A minibinder against a peptidase A1 domain-containing protein

The starting design was an 80-residue minibinder that laid its first helix, several strands and a loop against a peptidase A1 domain-containing protein from Enterobacteriaceae. All complexes described here were modelled, and every binding outcome was predicted from them rather than measured.

Target sequence: MGLNALKKMGMLWNRAVLLSGAIMLFSGSVFAEKVSCPDVLTINAKNYRMYYADVFVGPPSERASLLPDTDDEMVWTLQDSQDYAKAHNTSMFLVCHYKGTDKTITVRVPVTAKKCTVWFESANNHDHGDCE

Starting design: EERREELKEARKLKKIAEAEAKKEGLSVRPAALYRREEVEDDGKEKYFYFVFWSDDLKKYAEVVVRVDENGNPTITIRPA

This is the structural model for those sequences.
Amino acid sequence: MGLNALKKMGMLWNRAVLLSGAIMLFSGSVFAEKVSCPDVLTINAKNYRMYYADVFVGPPSERASLLPDTDDEMVWTLQDSQDYAKAHNTSMFLVCHYKGTDKTITVRVPVTAKKCTVWFESANNHDHGDCE
Amino acid sequence: EERREELKEARKLKKIAEAEAKKEGLSVRPAALYRREEVEDDGKEKYFYFVFWSDDLKKYAEVVVRVDENGNPTITIRPA
Repeated sequence: MGLNALKKMGMLWNRAVLLSGAIMLFSGSVFAEKVSCPDVLTINAKNYRMYYADVFVGPPSERASLLPDTDDEMVWTLQDSQDYAKAHNTSMFLVCHYKGTDKTITVRVPVTAKKCTVWFESANNHDHGDCE
Repeated sequence: EERREELKEARKLKKIAEAEAKKEGLSVRPAALYRREEVEDDGKEKYFYFVFWSDDLKKYAEVVVRVDENGNPTITIRPA
């Protein structure tokens, strides 16, 4: 690995830090980058509520989804899958599904994320999904 | 509910895949990937793909589980 390769890798890390810095201005957390499914998807003036999500390694079109940690909870521990994604120069993705439509939202999971969670919020009668 | 049953099936097959990899001499830890796709004309066969890391080989291995219409698994191991 030459000096130029080290500089380029450092520049990529610097840009990632800058993106994390922008999140700091929003939430004040430096290293806990969080991504979430939008709670509502609006298509042609109709609102659809999020009701489940899946987690993938690589583009979702490759259909390489992860199993949740247990049968009872929609929780994904990401350490092994992040190691795999890094080894294959790819990213992890959170895919959000909405009740009543086939349309989805795909969110890239930050390389710093350790866990994804989907849970039901009864007050709003829909599920929430995030990775952090 | 349908999603929950699919996950239970995948988790059961993951255990079988892990056992088969160990029989082939792989010292593995799970990478926790699974992928299902249907390749049979009328949906009678299912394919599940599990990726493991082999500490001995310093490589990922993919264990492909083919499930026929009667639920019988057939296992193939290939590089990932």

On the binder's helix, Arg3 and Arg11 formed salt bridges with target Asp54 and Asp71, while Leu7, Ala10 and Lys14 covered target Leu67, Pro68 and Met74. Binder Tyr34 paired its backbone with Ser65 in a long target loop. At the target's nearby helix, binder Leu33, Val51 and Tyr60 gathered around Tyr84, and binder Arg29 paired with Asp80.

1. The first mutant was Y34I+Y60W. Binder Tyr34 had touched target Ser65 and Leu67, and Tyr60 had touched target Tyr84 and His88. The pair left the binder about as potent as the parent sequence in predicted binding. Ile34 only grazed the target loop, and Trp60 met target Asp83 and Tyr84 without the former hydrogen bond. The contacts did not explain this tolerance.

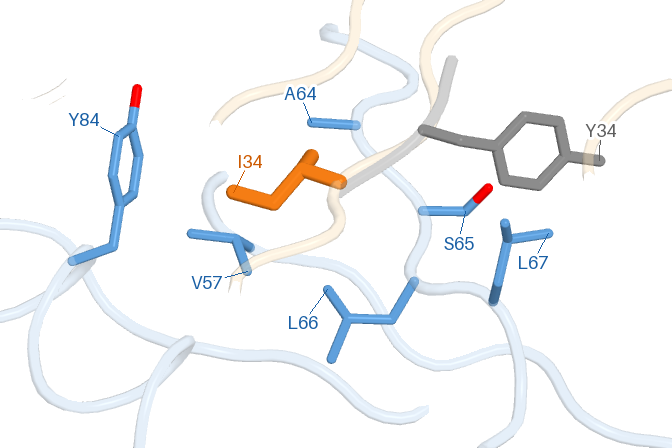
Y34I beside target Ser65 and Leu67, with the old side chain gray, the new one orange and target residues blue. Dashes in these pictures mark polar contacts in a single prediction; only those that persist from model to model count as bonds in the text.

2. P30S+L33Q replaced a strand proline that brushed target Asp80 and a loop leucine resting on target Val57 and Tyr84. In silico, affinity scarcely changed, and the parent sequence stayed. Gln33 kept both contacts and added target Leu66, suggesting that its methylenes could substitute for leucine. Binder Arg29 lost its salt bridge.

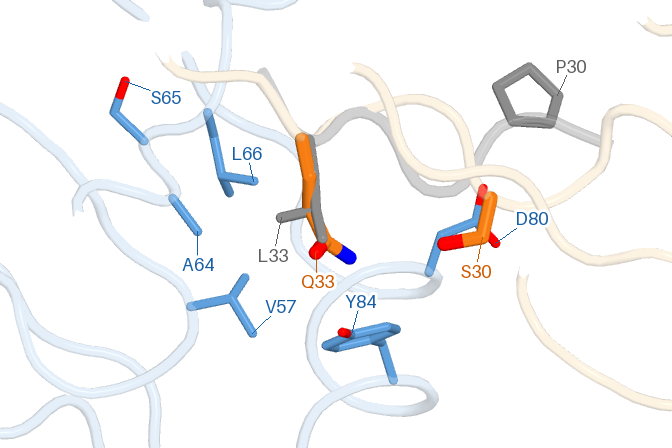
P30S+L33Q near target Val57, Asp80 and Tyr84.

3. L7Y+A31V altered helical Leu7, which lay on target Pro68 and Met74, and loop Ala31, which skimmed target Asp80 and Ser81. Predicted binding was greatly enhanced, and this mutant became the parent sequence. Tyr7 kept the packing, added target Leu67 and hydrogen-bonded to target Asp54, while Val31 made only light contact. The ring's longer reach plausibly helped, although neither replacement was tested alone.

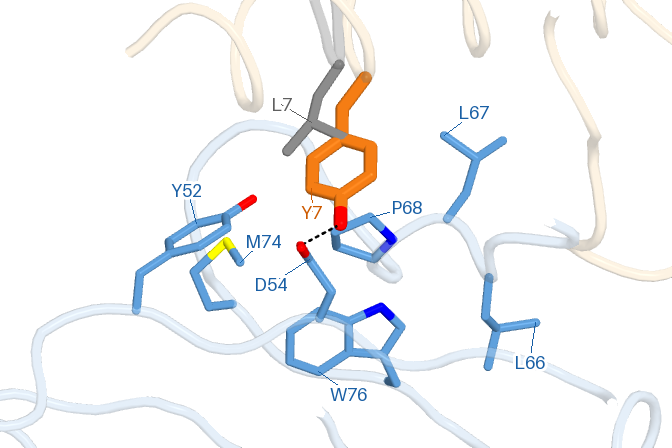
L7Y among target Asp54, Leu67, Pro68 and Met74.

4. In R11H+Y60W, the outgoing Arg11 had bonded to the target backbone at Pro68, Asp69 and Thr70 and paired with Asp71; Tyr60 had bonded to target Tyr84. Carrying both replacements, the binder was severely impaired in modelled binding. His11 lost the salt bridge and the Asp69 bond, and Trp60 lost its hydrogen bond. Since mutant 1 tolerated Trp60, the shorter, largely neutral histidine was the likelier cause.

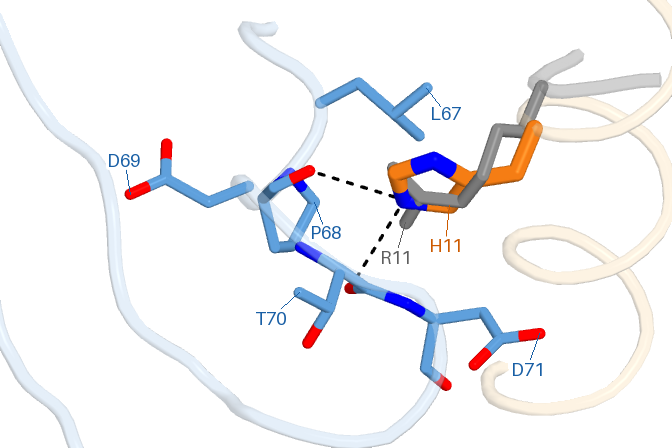
R11H beside target Pro68, Asp69, Thr70 and Asp71.

5. P30V+A32Y changed Pro30, near target Asp80, and loop Ala32, which touched target Leu66 and paired backbones with Leu67. With these in place, the target was predicted to be engaged less well than by the parent sequence. The backbone bond disappeared, perhaps because a large ring could not fit so close to the target loop.

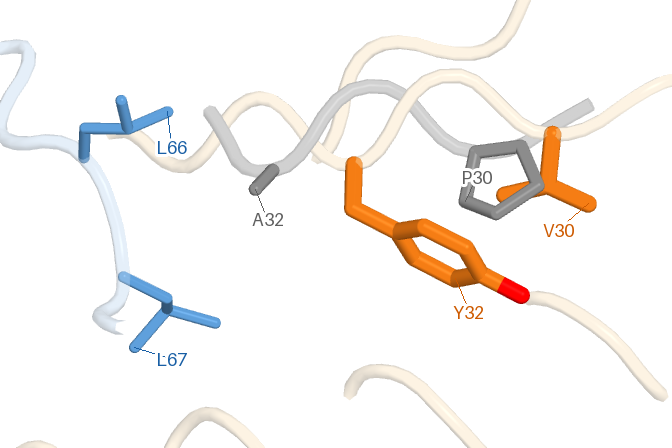
P30V+A32Y with target Leu66 and Leu67.

6. R3F+R11E+L33Q+Y34D replaced the arginines paired with target Asp54 and Asp71, and two loop residues that together covered target Val57, Ala64, Ser65, Leu67 and Tyr84. The set rendered the binder far less potent in predicted binding. No reliable pose emerged. Removing two positive charges and adding two negative ones probably suited this acidic surface poorly.

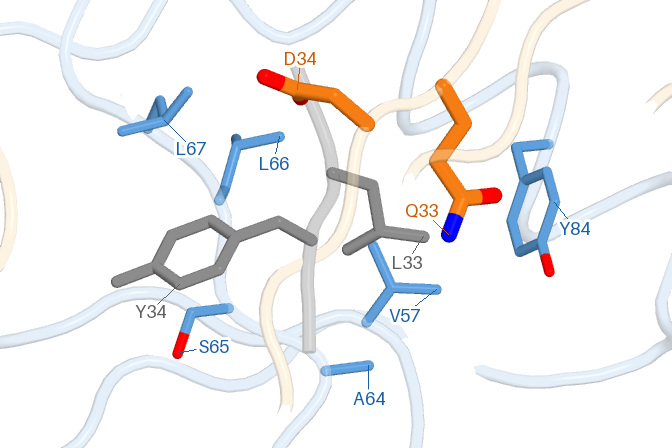
L33Q+Y34D, laid onto the parent sequence's pose, near target Val57, Ser65, Leu67 and Tyr84.

7. R3Y+P30L exchanged Arg3, which bonded to target Asp54 and Ser65, and Pro30, at the edge of target Asp80. Computed affinity fell. The binder shifted, placing Tyr3 on target Tyr52 and Met74 and Leu30 on target Leu67. This packing apparently did not repay the loss of the salt bridge and of binder Ala32's backbone bond.

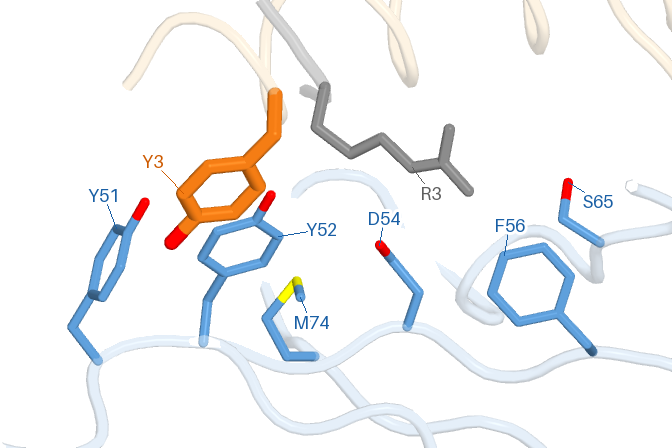
R3Y near target Tyr52, Asp54, Ser65 and Met74.

8. In L33M+V51P+A61Y+A80Q, Leu33 had covered target Val57, Ala64, Ser65 and Tyr84, and strand residue Val51 had touched Tyr84; neither alanine had a steady partner. Following these replacements, predicted binding was enhanced, and all four were carried forward. Met33 lay on target Val57, Leu66 and Tyr84, Pro51 stayed on Tyr84, and Tyr61 found no lasting contact. The binder's terminal Gln80 hydrogen-bonded to target Tyr84 and His88, so a fuller grip on that helix may have contributed.

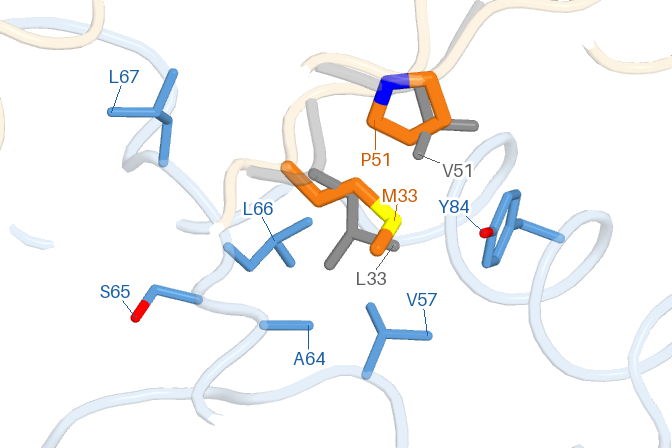
L33M+V51P near target Val57, Leu66 and Tyr84, with the old binder laid onto the new pose.

9. A32L+E37N changed Ala32, backbone-bonded to target Leu67, and strand residue Glu37, which had no steady contact. Relative to the parent sequence, the mutant was impaired in modelled binding. Leu32 kept the bond and Asn37 grazed target Arg63, so the contacts offered no clear explanation.

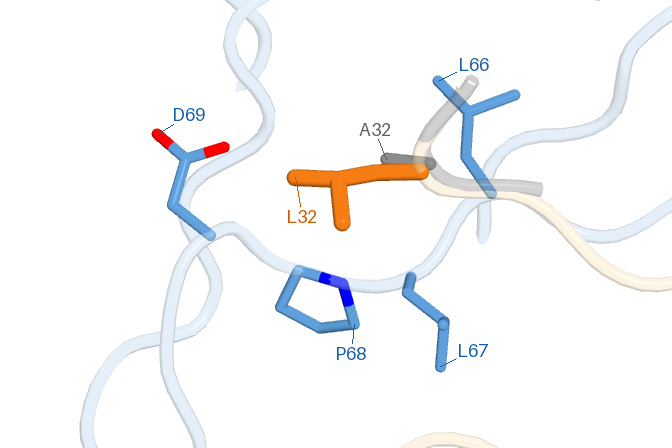
A32L beside target Leu66 and Leu67.

10. Y7L+A10F+E37V+Q80A removed Tyr7 from target Leu67, Pro68 and Met74, and Gln80 from target Tyr84 and His88. Ala10 had brushed target Leu67, and Glu37 had been free. The target was predicted to be engaged much less well. Leu7 held only Pro68, Phe10 met Leu67, Val37 stayed free, and Ala80 offered just a backbone bond to His88. The two reversions probably contributed by thinning both contact patches.

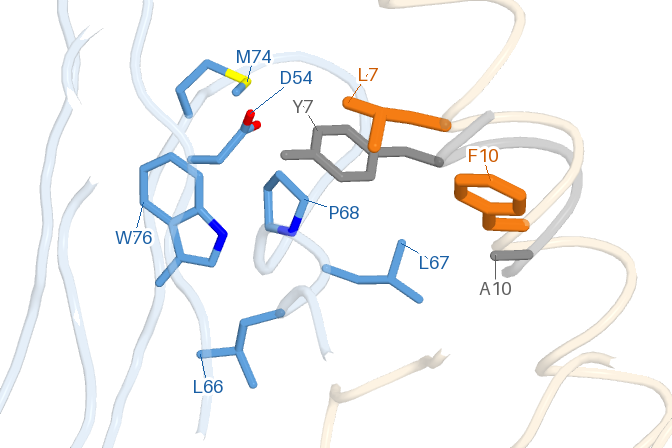
Y7L+A10F near target Leu67, Pro68 and Met74.

11. Y34L+E40A replaced Tyr34, which lay along target Ser65 and Leu67, and loop residue Glu40, which had no steady partner. The pair made the binder far less potent in predicted binding. Leu34 lost the backbone bond and most of the packing. Because Ile34 had tolerated similar losses in mutant 1, the changed background or the removal of Glu40 may also have mattered.

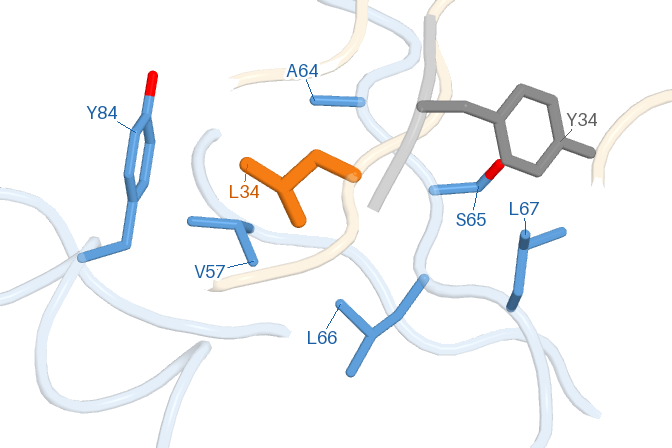
Y34L beside target Ala64, Ser65 and Leu67.

12. R35Y+E40S altered strand residue Arg35, which rested on target Arg63, and again the free Glu40. In silico, affinity dropped sharply. The pose shifted, Tyr35 took up contacts with target Ser65 and Leu67, and binder Ala32 lost its backbone bond. A slip in register was a plausible cause, though an effect of losing Glu40 could not be excluded.

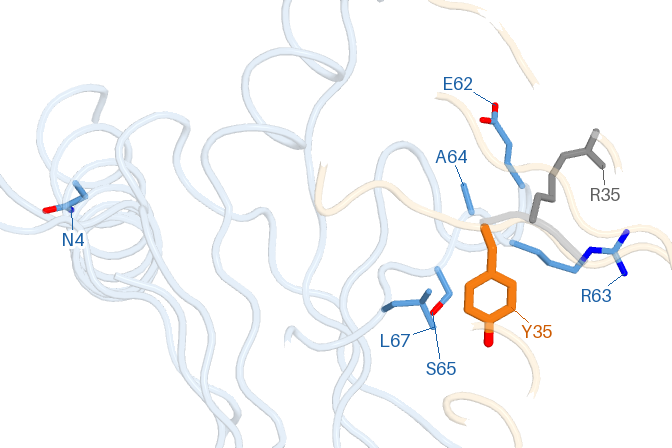
R35Y near target Arg63, Ser65 and Leu67.

13. A32G+K59R changed Ala32, still bonded to target Leu67, and strand residue Lys59, which lacked a steady contact. Predicted binding was enhanced, giving a new parent sequence. Gly32 kept the bond, Arg59 remained free, and binder Arg29 regained its salt bridge with target Asp80. Glycine may have let the loop settle more comfortably, but its effect was not isolated.

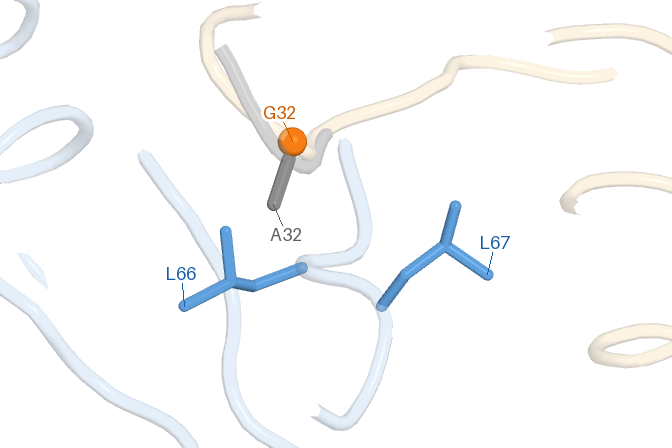
A32G beside target Leu66 and Leu67.

14. A10W+R11T+V31L+R35N replaced Ala10 on target Leu67, Arg11 on the target loop from Pro68 to Asp71, Val31 on target Ser81 and Tyr84, and Arg35 near target Arg63. Carrying these, the binder was greatly impaired in computed binding. Trp10 stayed on Leu67, Leu31 moved to target Asp80, and Asn35 remained peripheral. Thr11 lost the arginine's entire polar network, probably a major cost, as in mutant 4.

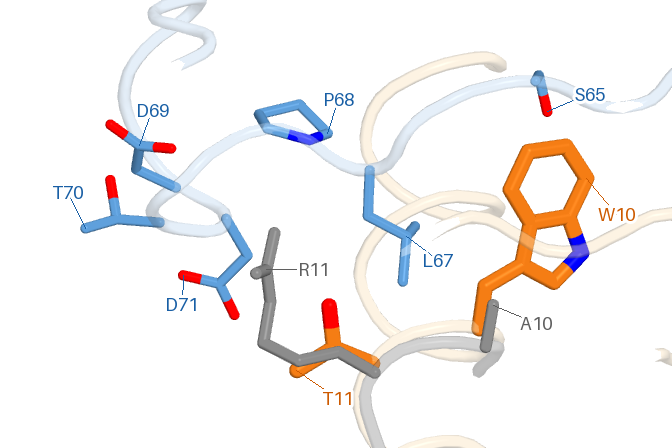
A10W+R11T along the target loop from Leu67 to Asp71.

15. In R4S+A10L+R29T+Y60F, binder Arg4 and Tyr60 had bonded to the target backbone at Asp71 and Tyr84, while Ala10 and Arg29 had met target Leu67 and Asp80. With all four replaced, modelled engagement was much poorer. Leu10 and Phe60 preserved their packing, but both hydrogen bonds and the salt bridge vanished, as did binder Tyr7's bond to target Asp54. These polar losses may have added up.

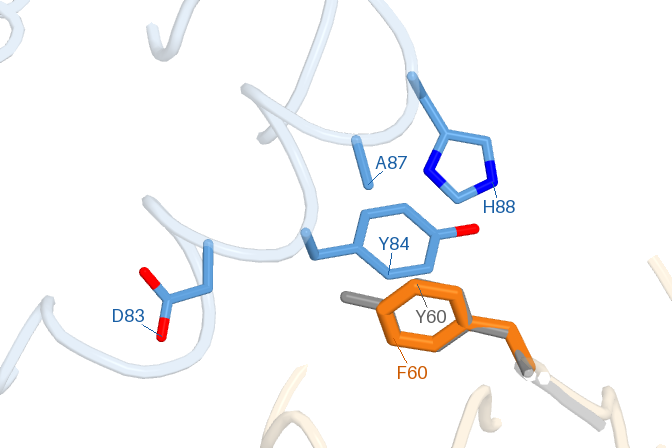
Y60F against target Tyr84, Ala87 and His88.

16. R35V+R36L exchanged two strand arginines that only brushed the target around Arg63. The pair left predicted binding about as strong as before and was not retained. Val35 rested on target Ala64 and Leu36 stayed marginal, suggesting that neither charge was essential.

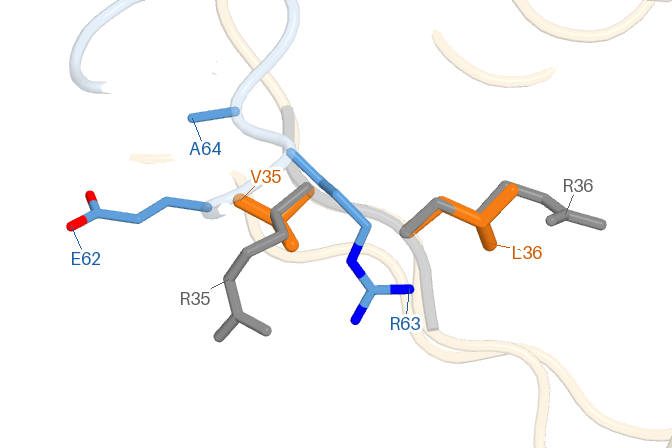
R35V+R36L near target Glu62, Arg63 and Ala64.

17. Y7R+M33L changed Tyr7, bonded to target Asp54 and lying over Leu67, Pro68 and Met74, and Met33, on target Val57, Leu66 and Tyr84. Computed affinity was essentially level, and the parent sequence stayed. Both new residues kept the packing, although Arg7 lacked the hydrogen bond. Coverage at binder position 7 therefore seemed more important than that bond.

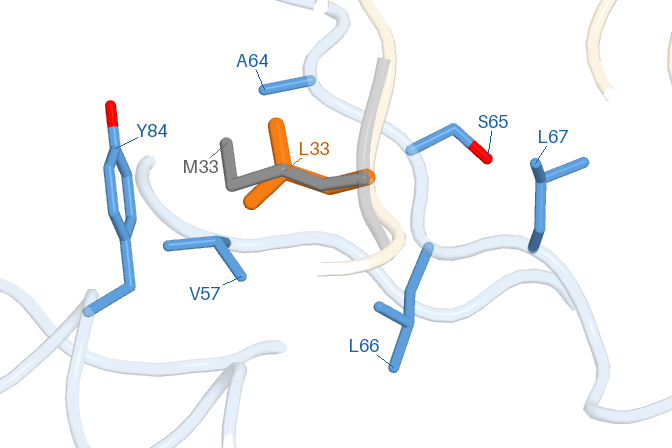
M33L among target Val57, Leu66 and Tyr84.

18. R35V+F50Y replaced Arg35, loosely touching target Glu62 to Ala64, and strand residue Phe50, which had no steady contact. Predicted binding was practically unaltered, and neither was kept. Val35 again met target Ala64 and Tyr50 stayed off the interface, consistent with peripheral roles.

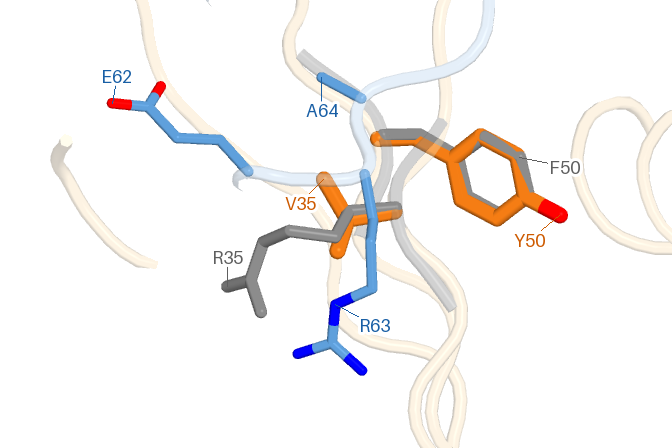
R35V+F50Y with target Glu62, Arg63 and Ala64.

19. R29S+M33Q altered Arg29, paired with target Asp80, and Met33, on target Val57, Leu66 and Tyr84. The mutant was impaired in modelled binding. Gln33 kept the packing and bonded to target Ser81, but Ser29 had no steady partner and binder Tyr60 lost its hydrogen bond. The combined losses may have been responsible, since mutants 2 and 8 had tolerated losing the salt bridge.

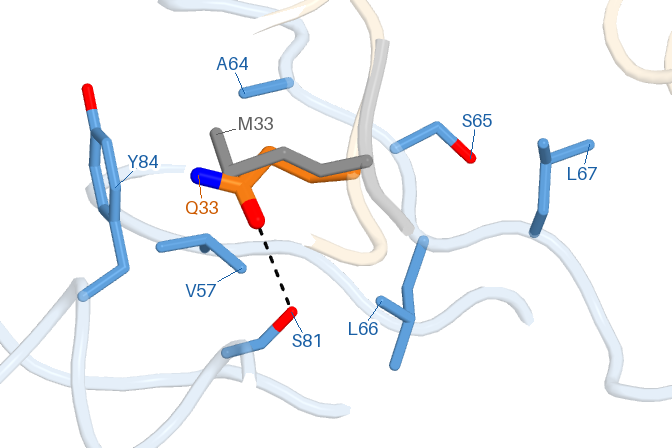
M33Q near target Val57, Leu66, Ser81 and Tyr84.

The best design overall was mutant 13, carrying L7Y+A31V+A32G+L33M+V51P+K59R+A61Y+A80Q. It was predicted to bind far better than the starting design, with a confidently modelled interface.

Final design: EERREEYKEARKLKKIAEAEAKKEGLSVRPVGMYRREEVEDDGKEKYFYFPFWSDDLKRYYEVVVRVDENGNPTITIRPQ

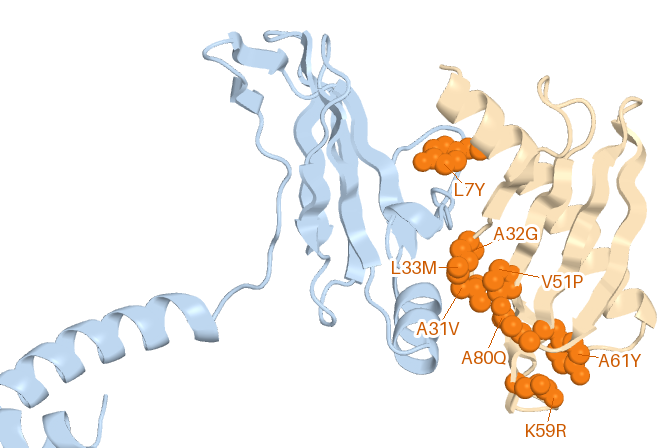
The final complex, with the target pale blue, the binder pale orange and side chains that differ from the start as orange spheres.

The predictions favored a binder that held both the target's long loop and its Tyr84 helix. On the binder's helix, this meant arginines at positions 3 and 11, facing target Asp54 and Asp71, and a long side chain at 7, tyrosine or arginine, spanning target Leu67, Pro68 and Met74. The binder's loop fared best with glycine at 32 and methionine or leucine at 33, while Tyr34 preserved backbone pairing with target Ser65. Around target Tyr84, the favored arrangement combined packing from binder Val31 and Pro51 with hydrogen bonds from Tyr60 and Gln80, with Arg29 nearby.

Binder positions 35 and 36 accepted aliphatic residues without gain. Although replacements always came in groups, the predictions argued against bulk at 10 or 32, tyrosine at 35, and the removal of Arg3, Arg11, Arg29 or, for unexplained reasons, Glu40.